Tuning a nanobody against an Erysipelotrichaceae chemotaxis protein

The target is a chemotaxis protein from Erysipelotrichaceae, possibly just one domain of it, and the binder is a 125-residue nanobody.

Target sequence: MATITTNKTKQVVMRNRIDVDGVPCKFQEYTINSDDPAKFNKSEWEADEAAKQLYKENRVAIRTAEAEFEDEVFALSEAMEAEKRRS

Starting nanobody: QVQLVESGGGSVQAGGSLRLSCAASGSISDFYLVGWFRQAPGKEREGVAALSVIIGRAYYADSVKGRFTVSLDNAKNTVYLQMNSLKPEDTALYYCAAVERGSGSRLRDEHYAYWGQGTQVTVSA

This is the structural model for those sequences.
Amino acid sequence: MATITTNKTKQVVMRNRIDVDGVPCKFQEYTINSDDPAKFNKSEWEADEAAKQLYKENRVAIRTAEAEFEDEVFALSEAMEAEKRRS
Amino acid sequence: QVQLVESGGGSVQAGGSLRLSCAASGSISDFYLVGWFRQAPGKEREGVAALSVIIGRAYYADSVKGRFTVSLDNAKNTVYLQMNSLKPEDTALYYCAAVERGSGSRLRDEHYAYWGQGTQVTVSA
């Protein structure tokens, strides 16, 4: 008698746009795959050519926002890791 | 190139405490994460603790949670690992590591770019 098993997976994409005084500056995108959540992928880009200077002028605040968002992604990746270990 | 230098290792009896220091040649505030890793002979290197230097959040392996504390002293450009209630299983070569931007698990060594040479911690029964 054959043993039947299944392996279900999902992908979560988390995106953020960081604005300075209402002007778009930096974008972040993270992708988490349920089969290996600990190795989430990231992509990031500036809004336009002027955004590089805008980032430089507001470096501390923007780096803080970037890090806070990545920490949210990390928290989700941990939750998905814990879920995987229980299954 | 950034250099990281660990210090503070040594021998201690079980139940004792040690504080490890990690000094950087460049500014530690330019890093995203600073982490502590350890490797016992014949074992794979494992993550122990990490600190996001940007937001001040600490991350710990389950085996050390409640016993170890990671902290940053910006004025001294140094990250510390306070190790309390030490056990023989904590015996290992301890490494400081850092990365300027990272993604993924805070305690996975593949996400860290700069490494120190290590400092030995020995905990006797």

The site is a largely acidic helical face of the target, including R63, A67, E70, D71 and F74, with A38 on a nearby loop and K42 on a strand. Numbering runs sequentially along each chain and follows no antibody scheme. All structures and outcomes here are computed, and none is measured in an assay. Each candidate is built on the best design so far and compared with it.

S105G in the binder is predicted to weaken binding. S105, in CDR3, makes a backbone-to-backbone hydrogen bond with target A38, while the glycine candidate has no reliable docked position. Glycine could make the same bond, so the cost may come from a floppier loop. Serine stays.

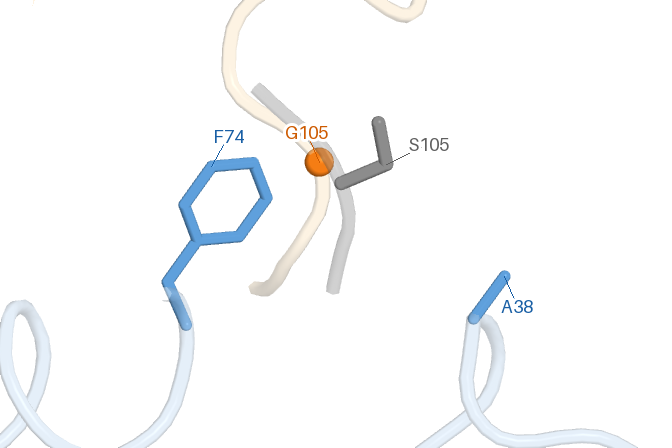
S105G near target A38 and F74, with the old side chain in gray, the new in orange and target residues in blue. Throughout, dashed lines are the polar contacts of just the one model drawn; only those that persist from model to model count as bonds in the text.

With F31L/L33F, the binder is expected to hold the target more firmly. In CDR1, F31 only grazes target R63 and L31 has no steady contact, but F33 reaches target F74, which L33 did not. Binder R57, R106 and R108 gain salt bridges to target E68, E78 and E81, respectively. Meanwhile, binder S29 loses its hydrogen bond to target R63, D30 its bridge to target R59, and Y59 its packing against F74. The new aromatic pairing may help, though the two substitutions cannot be separated. Both are kept.

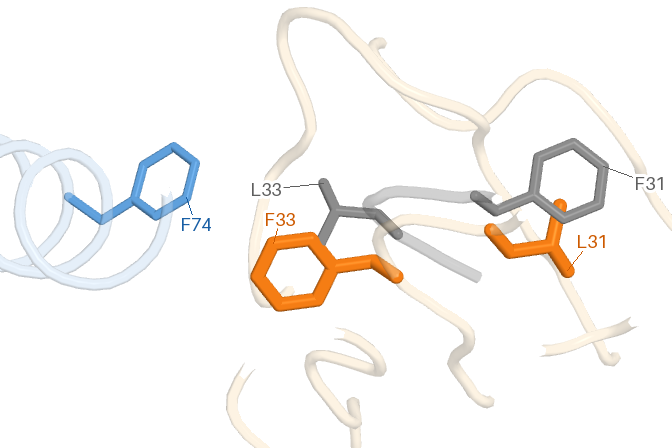
F31L/L33F with target F74.

For Y59L/G102A, predicted binding stays about the same. Binder Y59, in CDR2, gives up its hydrogen bond to target D71, and leucine merely brushes target E78. In CDR3, A102 rests against target F74, where glycine only skimmed K42 and E70. Binder Y32 also reaches F74, and S105 and R106 add hydrogen bonds to target E81 and E78. Gains and losses may cancel, and neither substitution is kept.

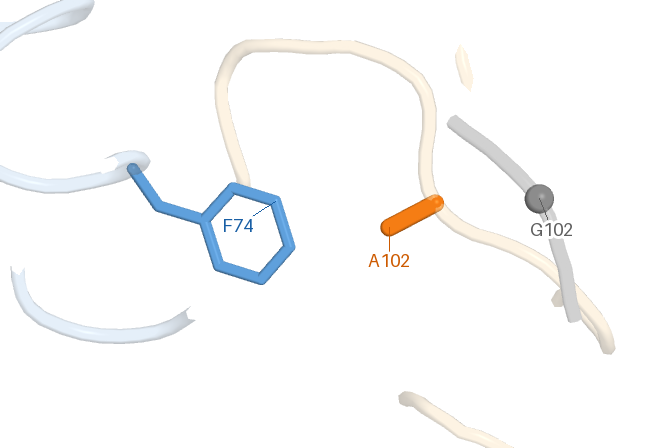
G102A beside target F74, with the old binder laid onto the new pose.

The modelled complex with V53L/R57K is likely about as tight as with the best design so far. Position 53 in CDR2 has no steady contact either way. Binder R57 bridges target E68 and D71, whereas lysine keeps only D71. Binder D30 regains its bridge to target R59, and R108 loses its bridge to E81. Lysine seems an adequate source of positive charge here, but the pair is not adopted.

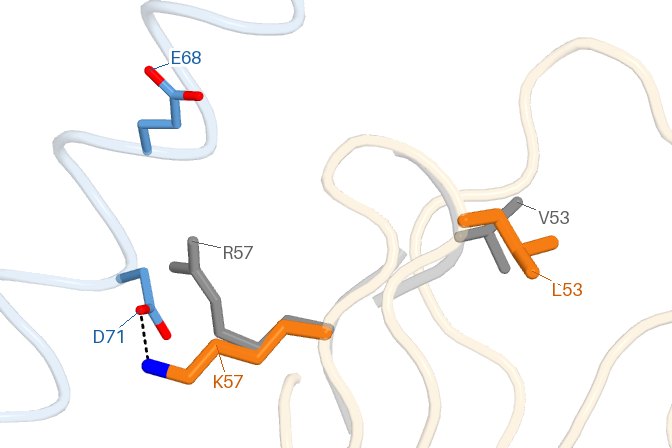
V53L/R57K with target E68 and D71.

Y32V/R106M in the binder is predicted to weaken binding greatly. Y32, in CDR1, lies against target A67 and E70 and hydrogen bonds to E70. R106, in CDR3, bridges target D71 and E78, bonds to the D71 backbone and leans on F74. Valine lacks the reach and hydroxyl, and methionine lacks the charge. The candidate cannot be placed with confidence, and either loss could be responsible. Both are dropped.

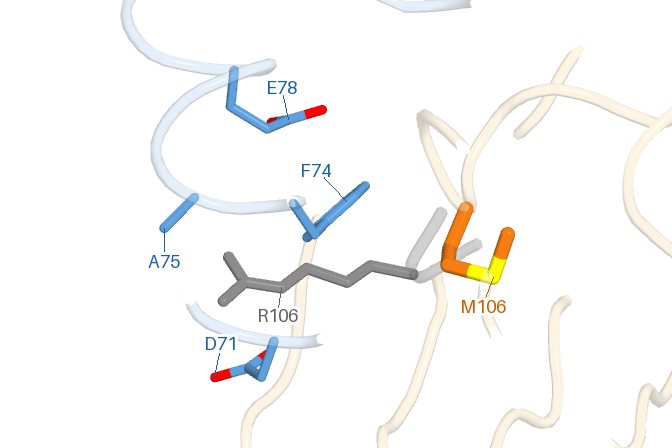
R106M with target D71, F74, A75 and E78.

With I54N/R108F, the modelled binder holds the target far less firmly. I54, in CDR2, sits against target R63 and A67, while R108, in CDR3, touches target A38 and bridges E81. One substitution makes a greasy contact polar and the other removes a complementary charge, so both are plausible culprits. No dependable complex emerges, and neither is kept.

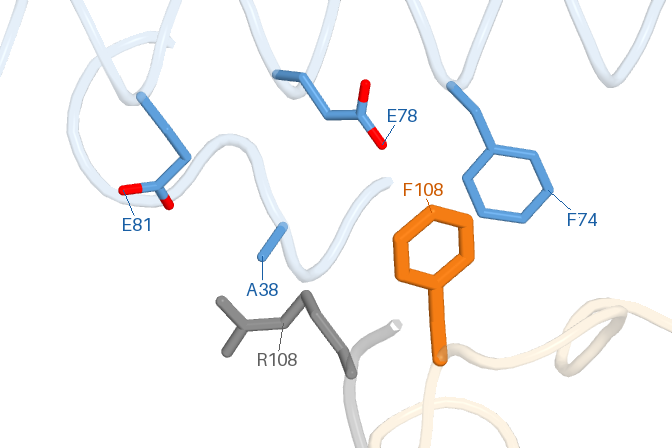
R108F with target A38, F74, E78 and E81.

For V99A, predicted binding goes up. Neither valine nor alanine at this CDR3 position touches the target steadily, so the contacts do not explain the gain. A smaller side chain might let the loop settle more comfortably, but that is a guess. A99 is carried forward.

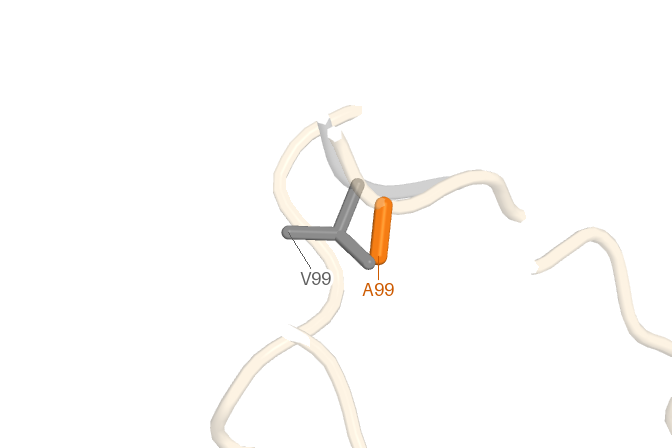
V99A, with no target residue close enough to be drawn.

The complex bearing R57H is predicted to be much looser than with the best design so far. The binder's arginine bridges target E68 and D71, and with histidine the docking becomes uncertain. Histidine is shorter and mostly uncharged at neutral pH. Given the earlier tolerance of lysine, this position probably needs a long, positive side chain. R57 stays.

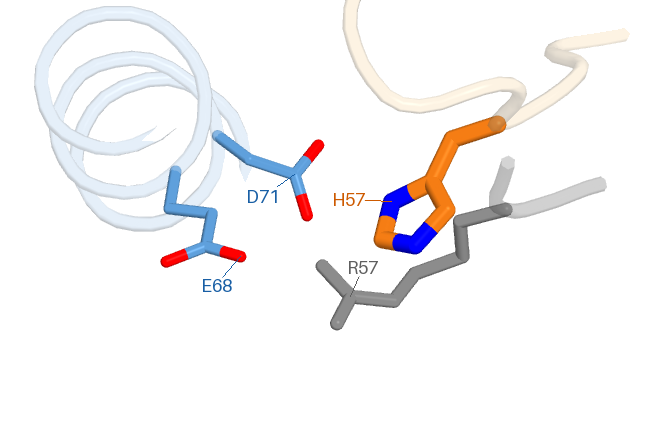
R57H with target E68 and D71.

Y59D/R106K in the binder is expected to weaken binding sharply. Binder Y59 rests on target D71 and hydrogen bonds to it, so aspartate would put one negative charge beside another. Lysine keeps the charge of R106 but may not reproduce its network with target D71, F74, A75 and E78. There is no trustworthy structure to tell these effects apart, and the pair is discarded.

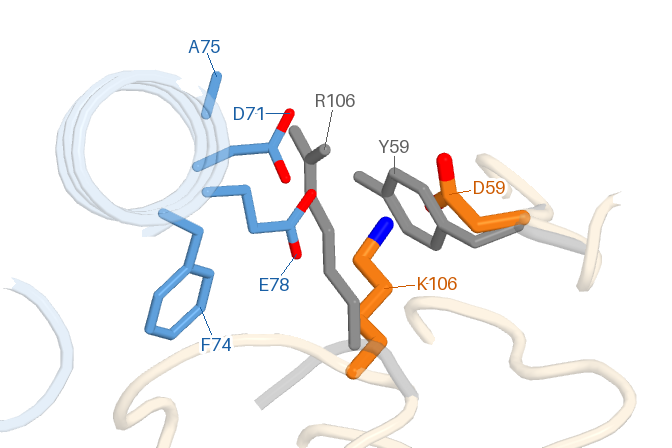
Y59D/R106K laid onto the earlier design's pose, with target D71, F74, A75 and E78.

With Y32L/S105N, the binder's predicted hold is far weaker. Leucine cannot replace the hydrogen bond from binder Y32 to target E70, and it may fit less well against A67. Binder S105 now only grazes target F74, so it has little direct contact to lose. That casts suspicion on Y32L, although the uncertain docking leaves the question open. Neither is kept.

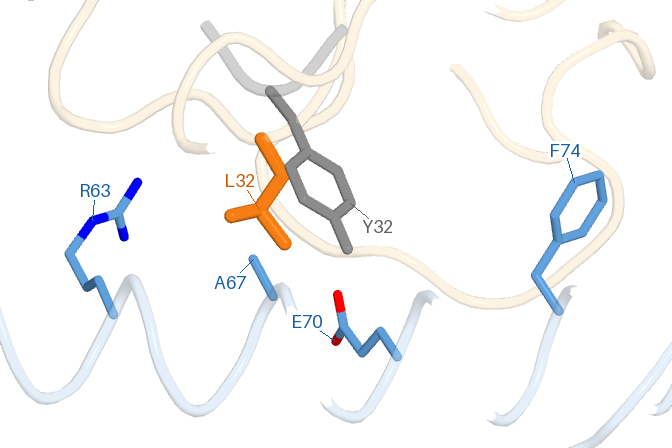
Y32L with target R63, A67, E70 and F74.

For L31F/S52N/V53P/R57K, computed binding goes down, and no clear binding position is found. Binder L31 has only a glancing contact with target R63, S52 and V53 have no steady ones, and R57 bridges E68 and D71. Since lysine was tolerated before, proline distorting CDR2 or the reversal at position 31 may matter more. All four are left behind.

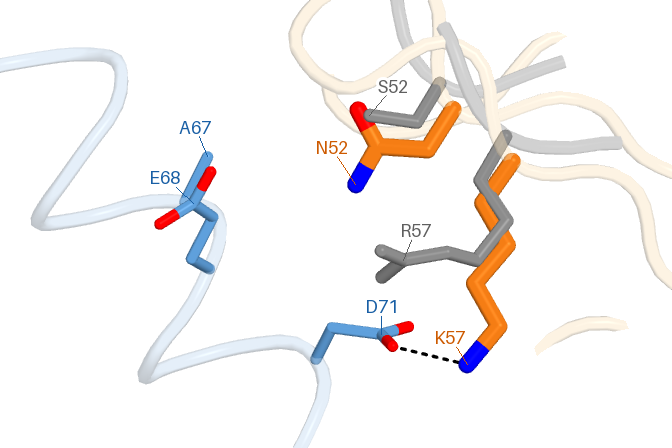
S52N and R57K with target A67, E68 and D71.

The modelled complex with F33N/G102P/R106L/R108M is likely far looser than with the best design so far. The binder loses the F33 ring against target F74, along with the arginines that bridge D71, E78 and E81. Proline also constrains CDR3 where glycine skims target K42. The candidate has no convincing placement, and with so much changed, no single cause stands out. It is set aside.

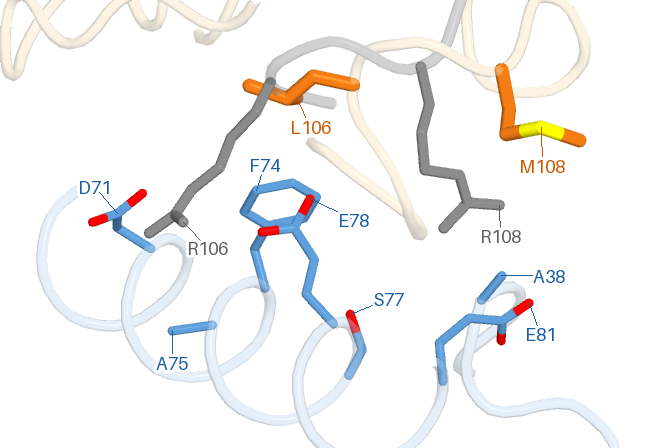
R106L and R108M with target A38, D71, F74, A75, S77, E78 and E81.

Y59F/G102S/G104R/R106Q in the binder is predicted to weaken binding substantially. Phenylalanine lacks the hydroxyl that binder Y59 offers target D71, and glutamine cannot form the salt bridges of R106. The two CDR3 glycines, lightly touching target K42 and F74, both gain side chains. Docking is again unreliable. Position 59 has already done without its hydroxyl, which points toward the CDR3 substitutions. None is kept.

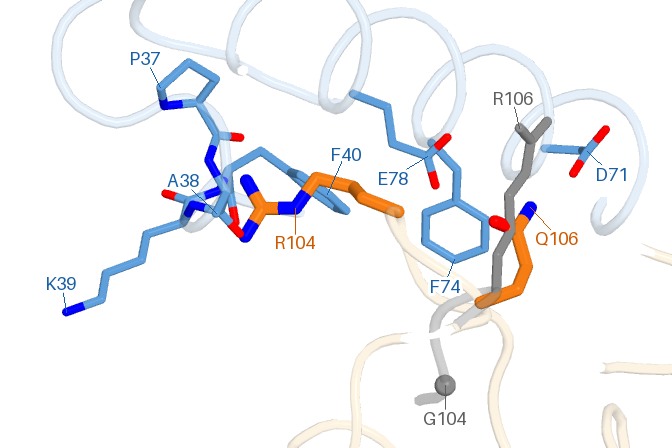
G104R and R106Q laid onto the earlier design's pose, with target P37, A38, K39, F40, D71, F74 and E78.

With S52N/R101D, the binder is predicted to hold the target far more firmly. By this stage, R101 in CDR3 hydrogen bonds to target Y55 and bridges E66, but it also lies against target R63 and near K26, both positive like itself. Aspartate gives up those bonds and forms a salt bridge with R63. Binder N52 goes from no steady contact as serine to just brushing target A67. Turning repulsion into attraction is the likelier explanation, though it is not tested alone. Both substitutions are kept.

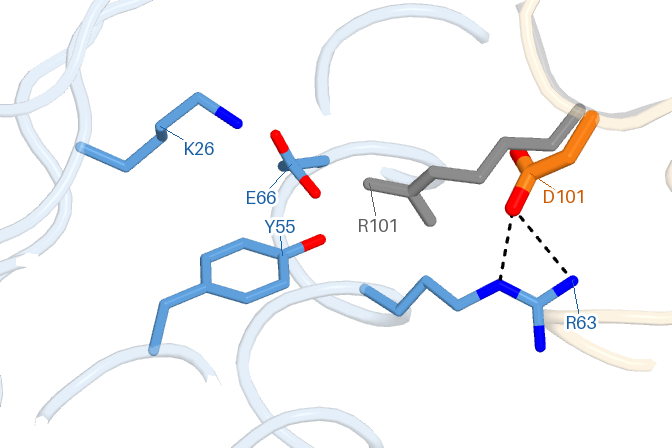
R101D with target K26, Y55, R63 and E66.

For V53L/G56D/A58T/S105Y, predicted binding goes up. The three CDR2 positions have no steady target contact before or after. In CDR3, where serine barely reached target F74, Y105 nestles against F40, F74, S77 and E78 and hydrogen bonds to S77. Binder Y32 also shifts its packing from target E70 to F74. Filling this partly aromatic patch plausibly helps, although the CDR2 substitutions could contribute indirectly. All four go forward.

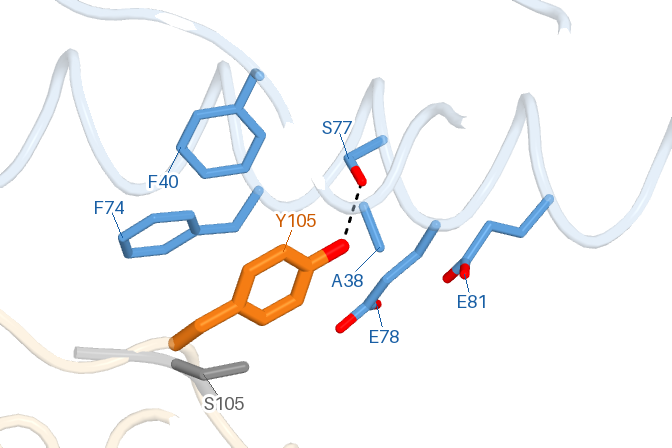
S105Y with target A38, F40, F74, S77, E78 and E81.

The complex bearing I54M/G102N is expected to be much looser than with the best design so far. Flexible methionine may fit target R63 and A67 less snugly than the binder's branched isoleucine. G102 now makes a backbone hydrogen bond to target K42, which asparagine could disturb by reshaping the loop. The model cannot settle on a complex, so both ideas remain tentative. The pair is dropped.

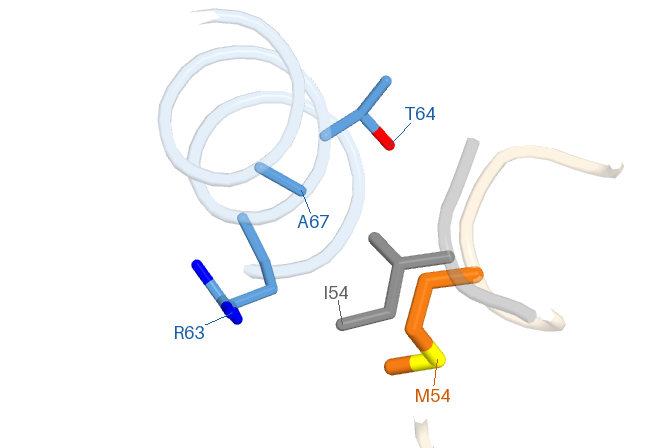
I54M laid onto the earlier design's pose, with target R63, T64 and A67.

Y32L/G104K/Y105R/R108T in the binder is predicted to weaken binding greatly. L32 loses the tyrosine's contacts with target A67, E70 and F74, and T108 loses those with A38 and E81. R105 touches target E78 and bridges E81 but abandons F40, F74 and S77. K104 only skims target A38, F40 and F74, much as glycine skimmed F74. Binder G102 and R106 also lose their hydrogen bonds to target K42 and the D71 backbone. The new bridge apparently cannot repay these losses, and nothing is kept.

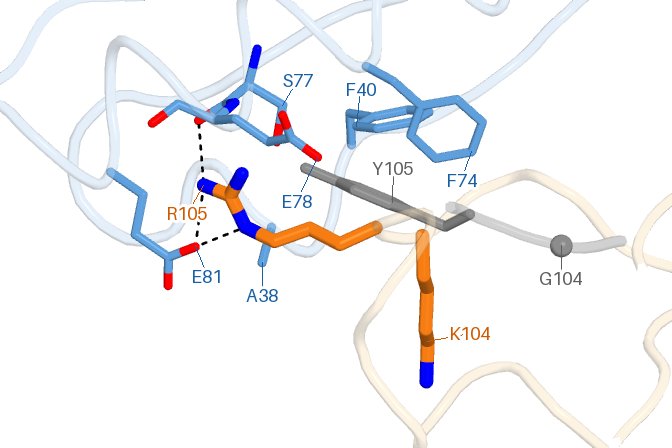
G104K and Y105R with target A38, F40, F74, S77, E78 and E81.

The best design overall carries F31L/L33F/S52N/V53L/G56D/A58T/V99A/R101D/S105Y. It is predicted to bind far better than the start, with a confidently modelled interface.

Final sequence: QVQLVESGGGSVQAGGSLRLSCAASGSISDLYFVGWFRQAPGKEREGVAALNLIIDRTYYADSVKGRFTVSLDNAKNTVYLQMNSLKPEDTALYYCAAAEDGSGYRLRDEHYAYWGQGTQVTVSA

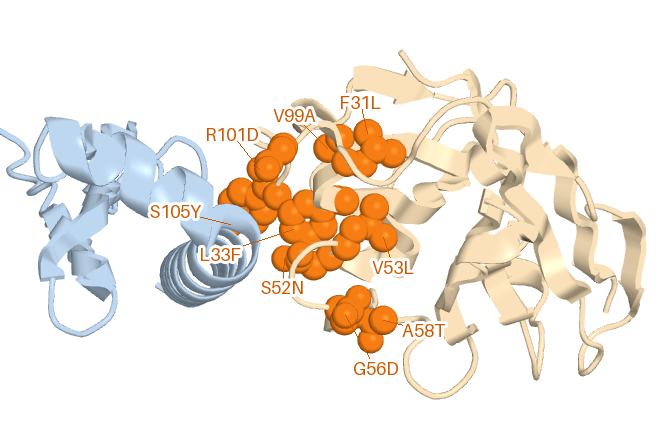
The final complex, with the target in pale blue, the binder in pale orange and side chains that differ from the start as orange spheres.

The predictions favor a binder that surrounds target F74 with aromatic side chains, here Y32, F33 and Y105, with the tyrosines also hydrogen bonding to target E70 and S77. They favor long, positive side chains at binder positions 57, 106 and 108, facing target D71, E78 and E81, but a negative one at 101, facing target R63. Binder I54 and I55 supply hydrophobic contact around target A67, Y59 bonds to D71 but appears more negotiable, and small residues seem to suit 99 and 102.

The predictions argue against histidine at binder position 57, glycine at 105, and replacing Y32, I54, R106 or R108. Every candidate that alters one of those four fares far worse in the model, though always with other substitutions present, so their individual importance remains an inference.